User: One helix of my target presents a phenylalanine right beside a glycine, a large flat ring next to a spot with no side chain. The protein is an HPr family phosphocarrier from Caproiciproducens, and the binder is a nanobody.

Target: MVQVRVMDRNGLHARPASRIAGIALAHPGAVYLEKDGVRCNAKKVMEIMGFNFIYGDLVSVIAPGRSGDQVEKSIGSVIMSSEDH

Starting nanobody: QVQLQESGGGLVQAGGSLRLSCAASGIDFSSYNAAWYRQTPGKQRERIAIILIDGSTFYVDSVKGRFTISRDDAKNTMYLQMNSLIPEDTAVYYCNLWNWRDGRRSQFWGRGTQVTVSS

This is the structural model for those sequences.
Amino acid sequence: MVQVRVMDRNGLHARPASRIAGIALAHPGAVYLEKDGVRCNAKKVMEIMGFNFIYGDLVSVIAPGRSGDQVEKSIGSVIMSSEDH
Amino acid sequence: QVQLQESGGGLVQAGGSLRLSCAASGIDFSSYNAAWYRQTPGKQRERIAIILIDGSTFYVDSVKGRFTISRDDAKNTMYLQMNSLIPEDTAVYYCNLWNWRDGRRSQFWGRGTQVTVSS
């Protein structure tokens, strides 16, 4: 797993949530985002947005199984990104 | 004016059950994700159960299997069924609504209801 902080001041709103789901959907195995011991399915934009991930939150990206570490790193990079100029 | 009012709290013996309600006014409840939080004195507020607009539910491990969150959008009301209560469940319980609109978060809190579980 990879643990990162949300660096977008608007949190994981529609655009980063869609990017995360796109990466997760390309992976054949399960992909989760976890905050405070509760995980959501990272393949579902509505779950990512509904979990209310905000700026500064510590989030775990969890993709068990083969090639999971690459998807974890890719999603972690999106979570740490800011869309502000 | 938006108001969230929790009810159904009180004193209960360990092993007992309570049902909390959160009635919303001044908003369309069906447009919001909802959650129950709880807080003990001196600690941060903890989110324990979530119900999304699509009805999906999520729980922290400490309440999973014992608590059930539900919503009745027609009544603008969310519920928390609490079974097999233990003294560690003693807290003030708050309801919380939120959604994302135009890249901004809209969020509301209730005033809280006390739950006390005696051993």
């Amino acid at each position: 797993m990879v643990q990162v902080r949300v660096m977008d001041r608007n949190g994981l709103h529609a655009r980063p949530a869609s990017r995360i789901a796109g990466i997760a959907l390309a992976h054949p195995g399960a992909v989760y985002l976890e905050k405070d011991g509760v995980r959501c399915n990272a393949k579902k934009v509505m779950e990512i947005m509904g979990f209310n991930f905000i700026y500064g939150d510590l989030v775990s990206v969890i993709a068990p199984g083969r090639s999971g570490d690459q998807v974890e790193k890719s999603i972690g990079s999106v979570i740490m990104s800011s869309e502000d100029h | 004016q938006v108001q969230l009012q929790e009810s159904g709290g009180g004193l209960v013996q360990a092993g007992g059950s309570l049902r909390l309600s959160c009635a919303a006014s001044g908003i369309d409840f069906s447009s919001y994700n909802a959650a129950w939080y709880r807080q003990t004195p001196g600690k941060q507020r903890e989110r324990i159960a979530i119900i999304l607009i699509d009805g999906s539910t999520f729980y922290v491990d400490s309440v999973k299997g014992r608590f059930t969150i539900s919503r009745d959008d027609a009544k603008n009301t969310m519920y928390l069924q609490m079974n097999s209560l233990i003294p560690e469940d003693t807290a003030v319980y708050y309801c919380n609504l939120w959604n994302w609109r135009d890249g901004r978060r809209s969020q509301f809190w209730g005033r809280g209801t006390q739950v006390t579980v005696s051993s």

How do they meet?

Model: Every structure and outcome here is computed, with nothing measured. Numbering runs sequentially along each chain, without an antibody scheme.

Your pair is the target's G50 and F51. In the binder's CDR2, I50 rests on F51, L52 on E47 and G50, and F58 on E47 and F51. Framework R47 hydrogen-bonds to the F51 backbone, and V60 meets V38. In CDR3, W98 covers G50 and N52, W100 reaches N10, H13 and M49, and R105 hydrogen-bonds to N52. Replacements are always in the binder, made on the parent sequence, the best design so far.

User: What happens with F58P, G103I and R105F?

Model: The variant ranks far worse, and the model cannot place it reliably. Proline removes the ring lying against the target's E47 and F51, while phenylalanine cannot supply R105's hydrogen bond to N52. G103 had no stable contact to lose. The three effects cannot be separated.

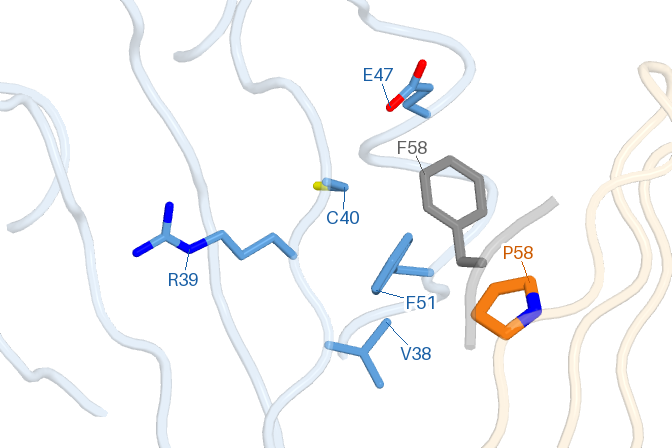
F58P near target V38, E47 and F51, with the old side chain gray, the new one orange and target residues blue. Throughout, dashed lines are the polar contacts of just the one model drawn; only those that persist from model to model count as bonds in the text.

User: And N33P with L52E?

Model: This also ranks far worse, with no dependable binding geometry. Glutamate puts a negative charge where L52 touched the target's E47, so repulsion is plausible. N33, in CDR1, only grazed G50, but proline could distort that loop.

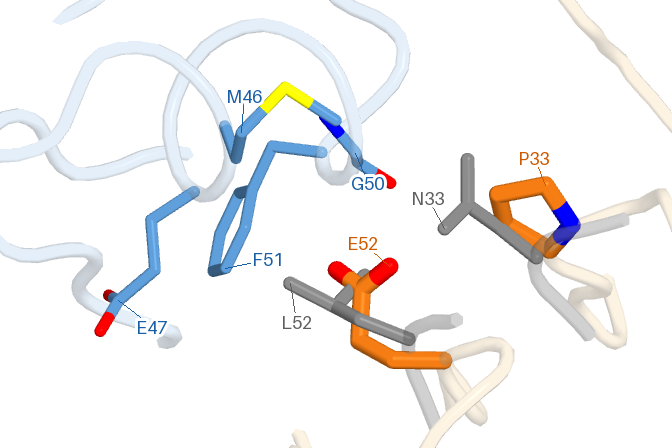
L52E and N33P beside target M46, E47, G50 and F51.

User: How about N33T, F58V and W98S?

Model: Together they rank far worse, and the complex becomes uncertain. Two large rings shrink at once: F58 on the target's E47 and F51, and W98 on G50 and N52. Serine also cannot reproduce tryptophan's reach to the G50 backbone, where it formed a hydrogen bond. Any contribution from N33T is hidden.

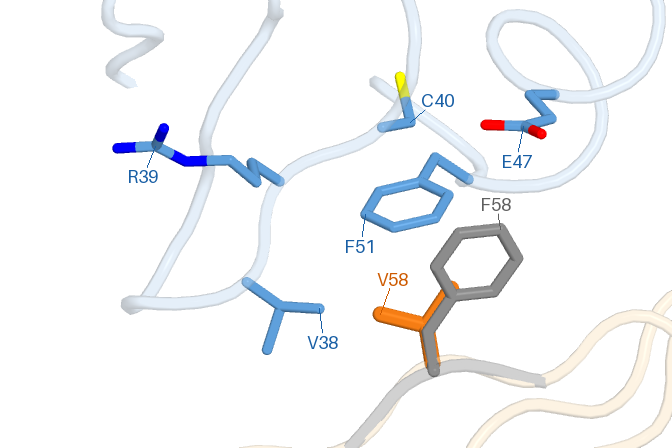
F58V near target E47 and F51, with the variant overlaid on the earlier design's pose.

User: What do F58W, Y59W and W98L give?

Model: A variant that ranks far worse and has no trustworthy placement. Leucine stays hydrophobic but cannot donate W98's hydrogen bond to the target's G50. Tryptophans may also crowd positions 58, against F51, and 59, which only brushed V38.

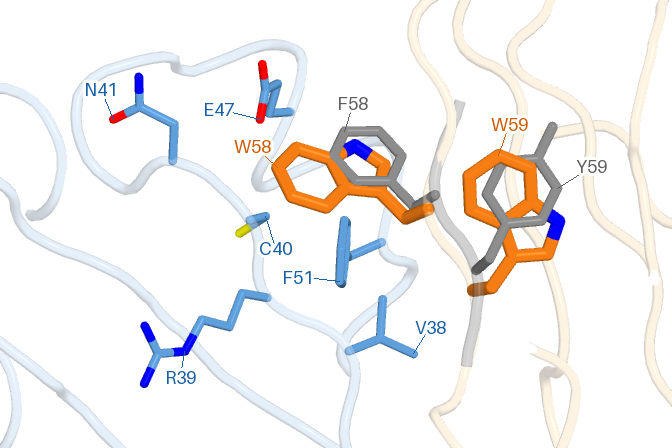
F58W and Y59W near target V38, E47 and F51.

User: Next, I50V and L52D?

Model: The pair ranks far worse, leaving the docking unresolved. Valine shortens the side chain resting on the target's F51, and aspartate brings an acid toward E47. Both variants with an acid at 52 fare badly, though each carries another replacement.

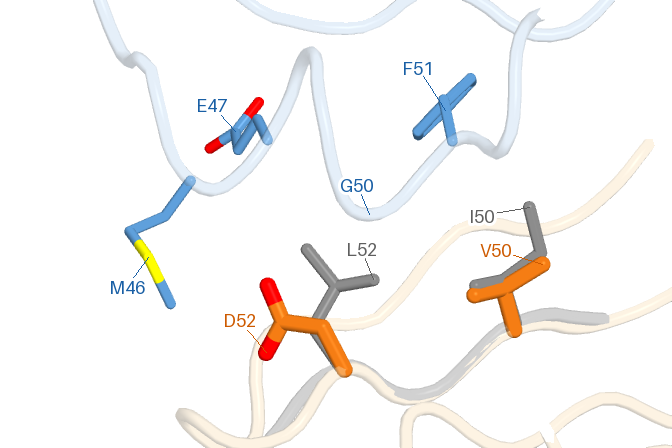
L52D and I50V near target E47, G50 and F51, superimposed on the earlier design's pose.

User: What about D54S alone?

Model: It ranks better and becomes the parent sequence. Neither residue at this CDR2 position keeps contact with the target, so contacts do not explain the gain. Removing a negative charge from the loop facing the target's E47 might help, but that is conjecture.

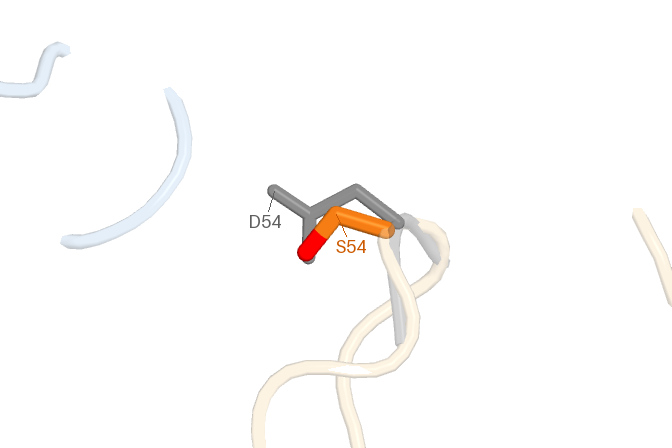
D54S, with no target residue close enough to draw.

User: On that parent, F58W with Y59M?

Model: That ranks far worse, and no reliable complex emerges. In this parent, F58 touches the target's V38, E47 and F51, while Y59 skims V38. Tryptophan at 58 is common to two poor variants, suggesting limited room, although position 59 changes in both.

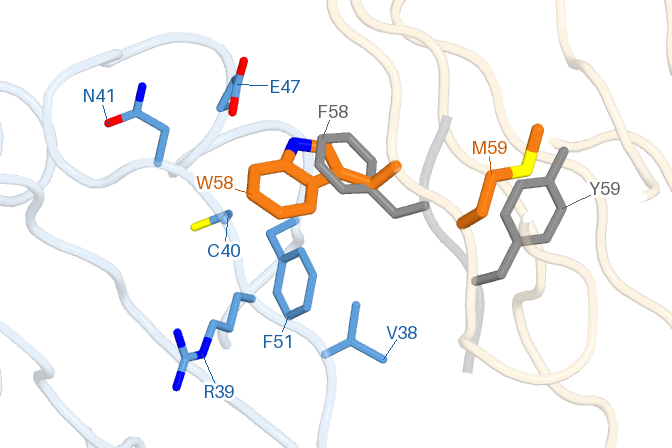
F58W and Y59M beside target V38, E47 and F51.

User: And I50Y with R105T?

Model: This variant ranks far worse, its position on the target undetermined. Tyrosine may be too bulky where I50 meets the target's F51. Threonine is much shorter than R105, which hydrogen-bonds to N52 and here also leans on I54. Either could be responsible.

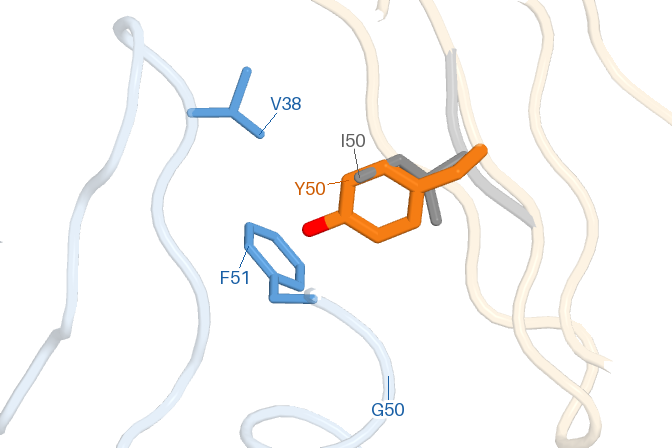
I50Y near target V38, G50 and F51, laid over the earlier design's pose.

User: What does F58Y do by itself?

Model: It ranks worse. Tyrosine keeps the contact with the target's F51 and hydrogen-bonds to E47, but loses phenylalanine's packing against V38 and E47. A plain nonpolar ring appears to suit this spot, and a new hydrogen bond need not repay the packing it displaces.

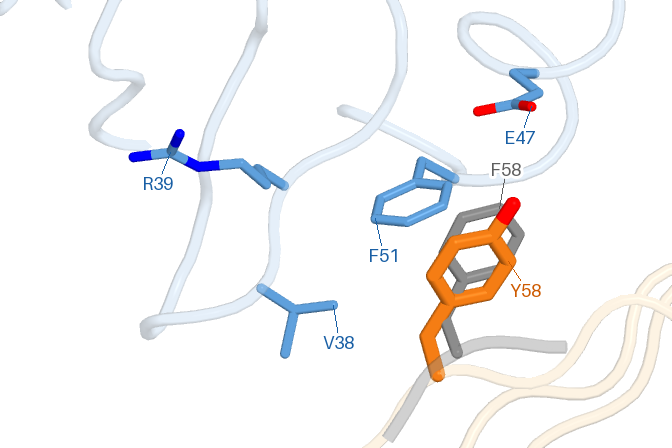
F58Y among target V38, R39, E47 and F51.

User: How do S31I, D102G and G103Q fare?

Model: They rank better, and all three enter the parent sequence. Q103 reaches a target loop that glycine did not, hydrogen-bonding to N10 and lying against N10 and H13. The binder's W100 also gains contact with L12, and R105 settles against N52. Positions 31 and 102 stay out of regular contact, so Q103 is the likeliest contributor, though this variant cannot isolate it.

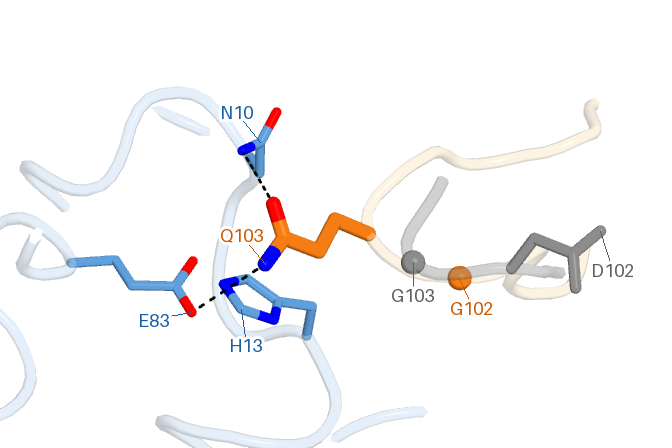
G103Q and D102G near target N10, H13 and E83.

User: Now L52F with F58G?

Model: The result ranks far worse, with no credible docking. Glycine strips away the ring on the target's E47 and F51, while phenylalanine adds bulk where L52 fitted against E47 and G50. Extra size at one position evidently does not make up for its removal at the other.

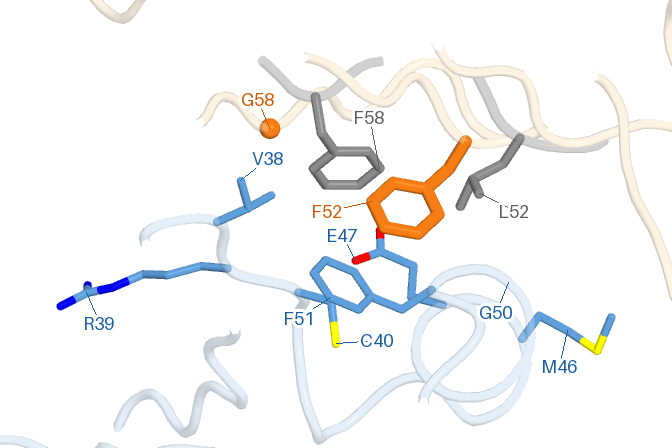
L52F and F58G near target E47, G50 and F51.

User: And just L52G?

Model: That alone ranks far worse, and the model loses confidence in the complex. Because the target's G50 has no side chain, leucine can lie close to the helix there while also touching E47. Glycine presumably leaves that surface uncovered and may loosen CDR2.

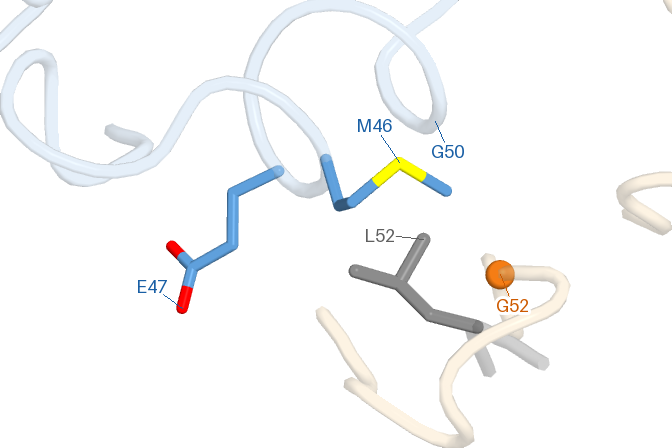
L52G beside target M46, E47 and G50.

User: What about Q103N?

Model: It ranks about the same, so the parent keeps glutamine. Asparagine, one carbon shorter, loses the hydrogen bond and packing with the target's N10 but still touches H13. The N10 bond therefore seems dispensable.

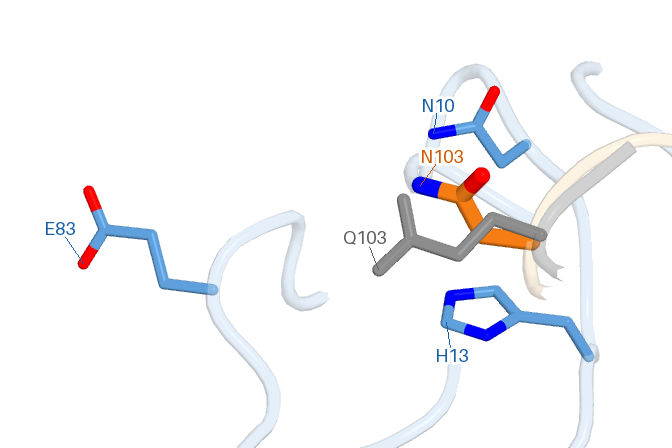
Q103N near target N10, H13 and E83.

User: And Q103G?

Model: This reversion ranks worse. Position 103 loses both N10 and H13 on the target, and the binder's W100 loses L12. That isolates a benefit from glutamine. Since asparagine serves about as well, the useful feature is probably a side chain that reaches H13, perhaps also steadying the loop.

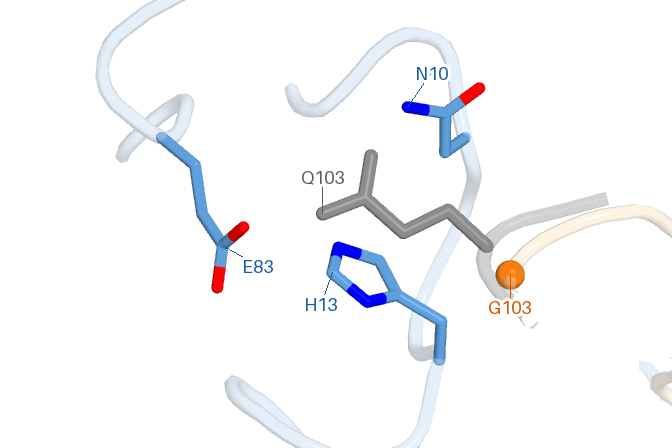
Q103G with target N10, H13 and E83.

User: What comes of N33S, F58V and W98N?

Model: The variant ranks far worse and cannot be positioned with any certainty. In this parent, W98 spans the target's M49, G50, F51 and N52, too much surface for asparagine to cover. F58's ring goes too, along with N33's light touch on G50, so the blame cannot be assigned.

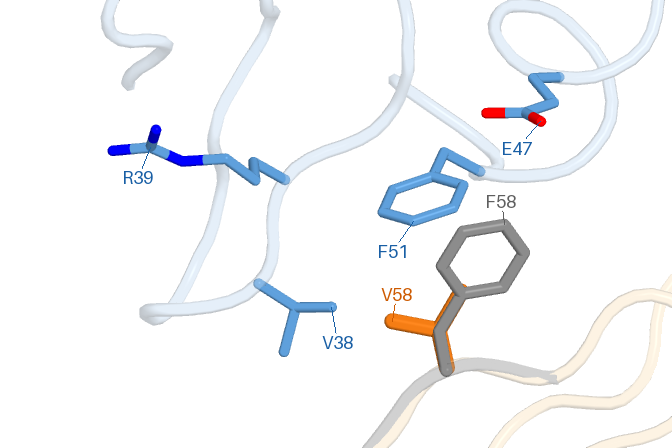
F58V near target V38, E47 and F51, overlaid on the earlier design's pose.

User: How about N99R, Q103G and Q107E?

Model: They rank worse. G103 only grazes the target's N10 and gives up H13. E107 keeps Q107's hydrogen bond to N52, but the binder's R105 loses its hold on that residue. Position 99 has no lasting contact either way. Q103G alone also ranks worse, so the other two need not be harmful.

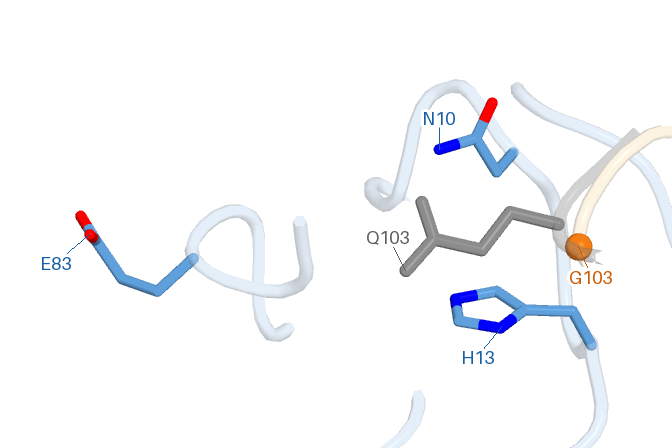
Q103G beside target N10, H13 and E83.

User: What does N33M do?

Model: It ranks worse. Methionine sits against the target's G50, which asparagine only brushed, so added contact brings no gain here. It may crowd the binder's L52 and W98, which already cover G50, but the contacts do not establish that.

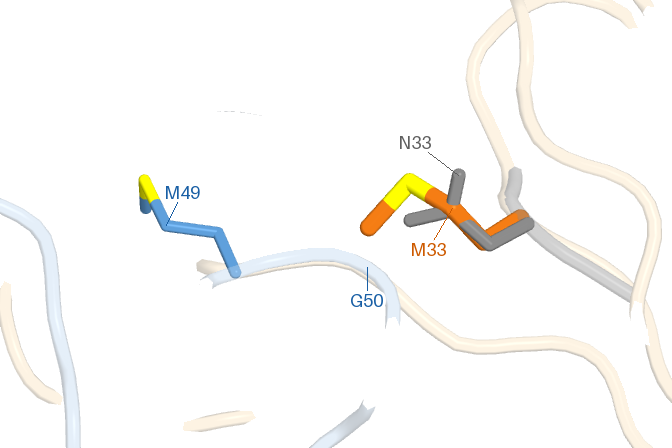
N33M next to target M49 and G50.

User: And Y59F with W100Y?

Model: The pair ranks better and joins the parent sequence. Y100 keeps tryptophan's packing against the target's L12, H13 and M49, but hydrogen-bonds to the backbone of N10 instead of M49. F59 skims V38 as before, and the binder's R105 loses its packing on N52. Tyrosine's fit to the target loop is a plausible cause, though neither replacement is tested alone.

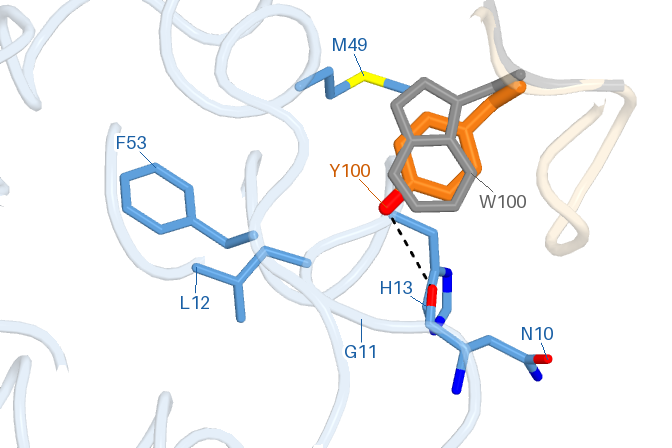
W100Y among target N10, L12, H13 and M49.

User: What about N33K, L52P and Y100R?

Model: That variant ranks far worse, with no well-defined complex. Arginine removes the ring against the target's L12, H13 and M49, and lysine puts a long charged chain near G50. Proline replaces the leucine on E47 and G50, whose loss was already costly by itself.

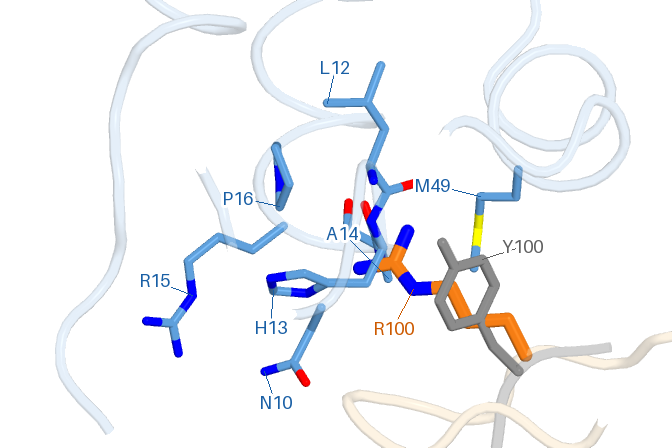
Y100R near target N10, L12, H13 and M49, superimposed on the earlier design's pose.

User: Which design is best overall?

Model: The one carrying S31I, D54S, Y59F, W100Y, D102G and G103Q. It ranks far better than the start, and its interface is predicted with confidence.

Final nanobody: QVQLQESGGGLVQAGGSLRLSCAASGIDFSIYNAAWYRQTPGKQRERIAIILISGSTFFVDSVKGRFTISRDDAKNTMYLQMNSLIPEDTAVYYCNLWNYRGQRRSQFWGRGTQVTVSS

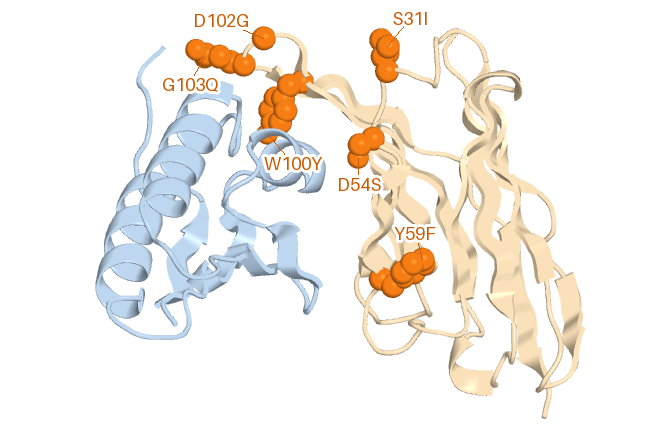
The final complex, with the target pale blue, the binder pale orange and side chains that differ from the start as orange spheres.

User: So what does this target want from a binder?

Model: The predictions favor close, largely nonpolar coverage of the target's E47, G50 and F51. The binder supplies leucine at 52 and phenylalanine at 58, both supported by single replacements. I50 and W98 complete the patch, with W98 hydrogen-bonding to the G50 backbone. Both look worth keeping, although they change only alongside other residues.

At the target's N10 to H13 loop, the predictions favor an aromatic residue at binder position 100, with tyrosine in the best design, and glutamine or asparagine at 103. In the final complex, Q103 touches H13 without its N10 hydrogen bond. R105 and Q107 provide polar partners for the target's N52, and serine is preferred to aspartate at binder position 54.

They disfavor glycine at binder positions 52 and 103, tyrosine at 58 and methionine at 33. On evidence from combined replacements only, they also argue against acids at 52, resizing 50 or 58, and shrinking 98. The pattern they favor is to preserve the fit on the target helix and refine the loops around it.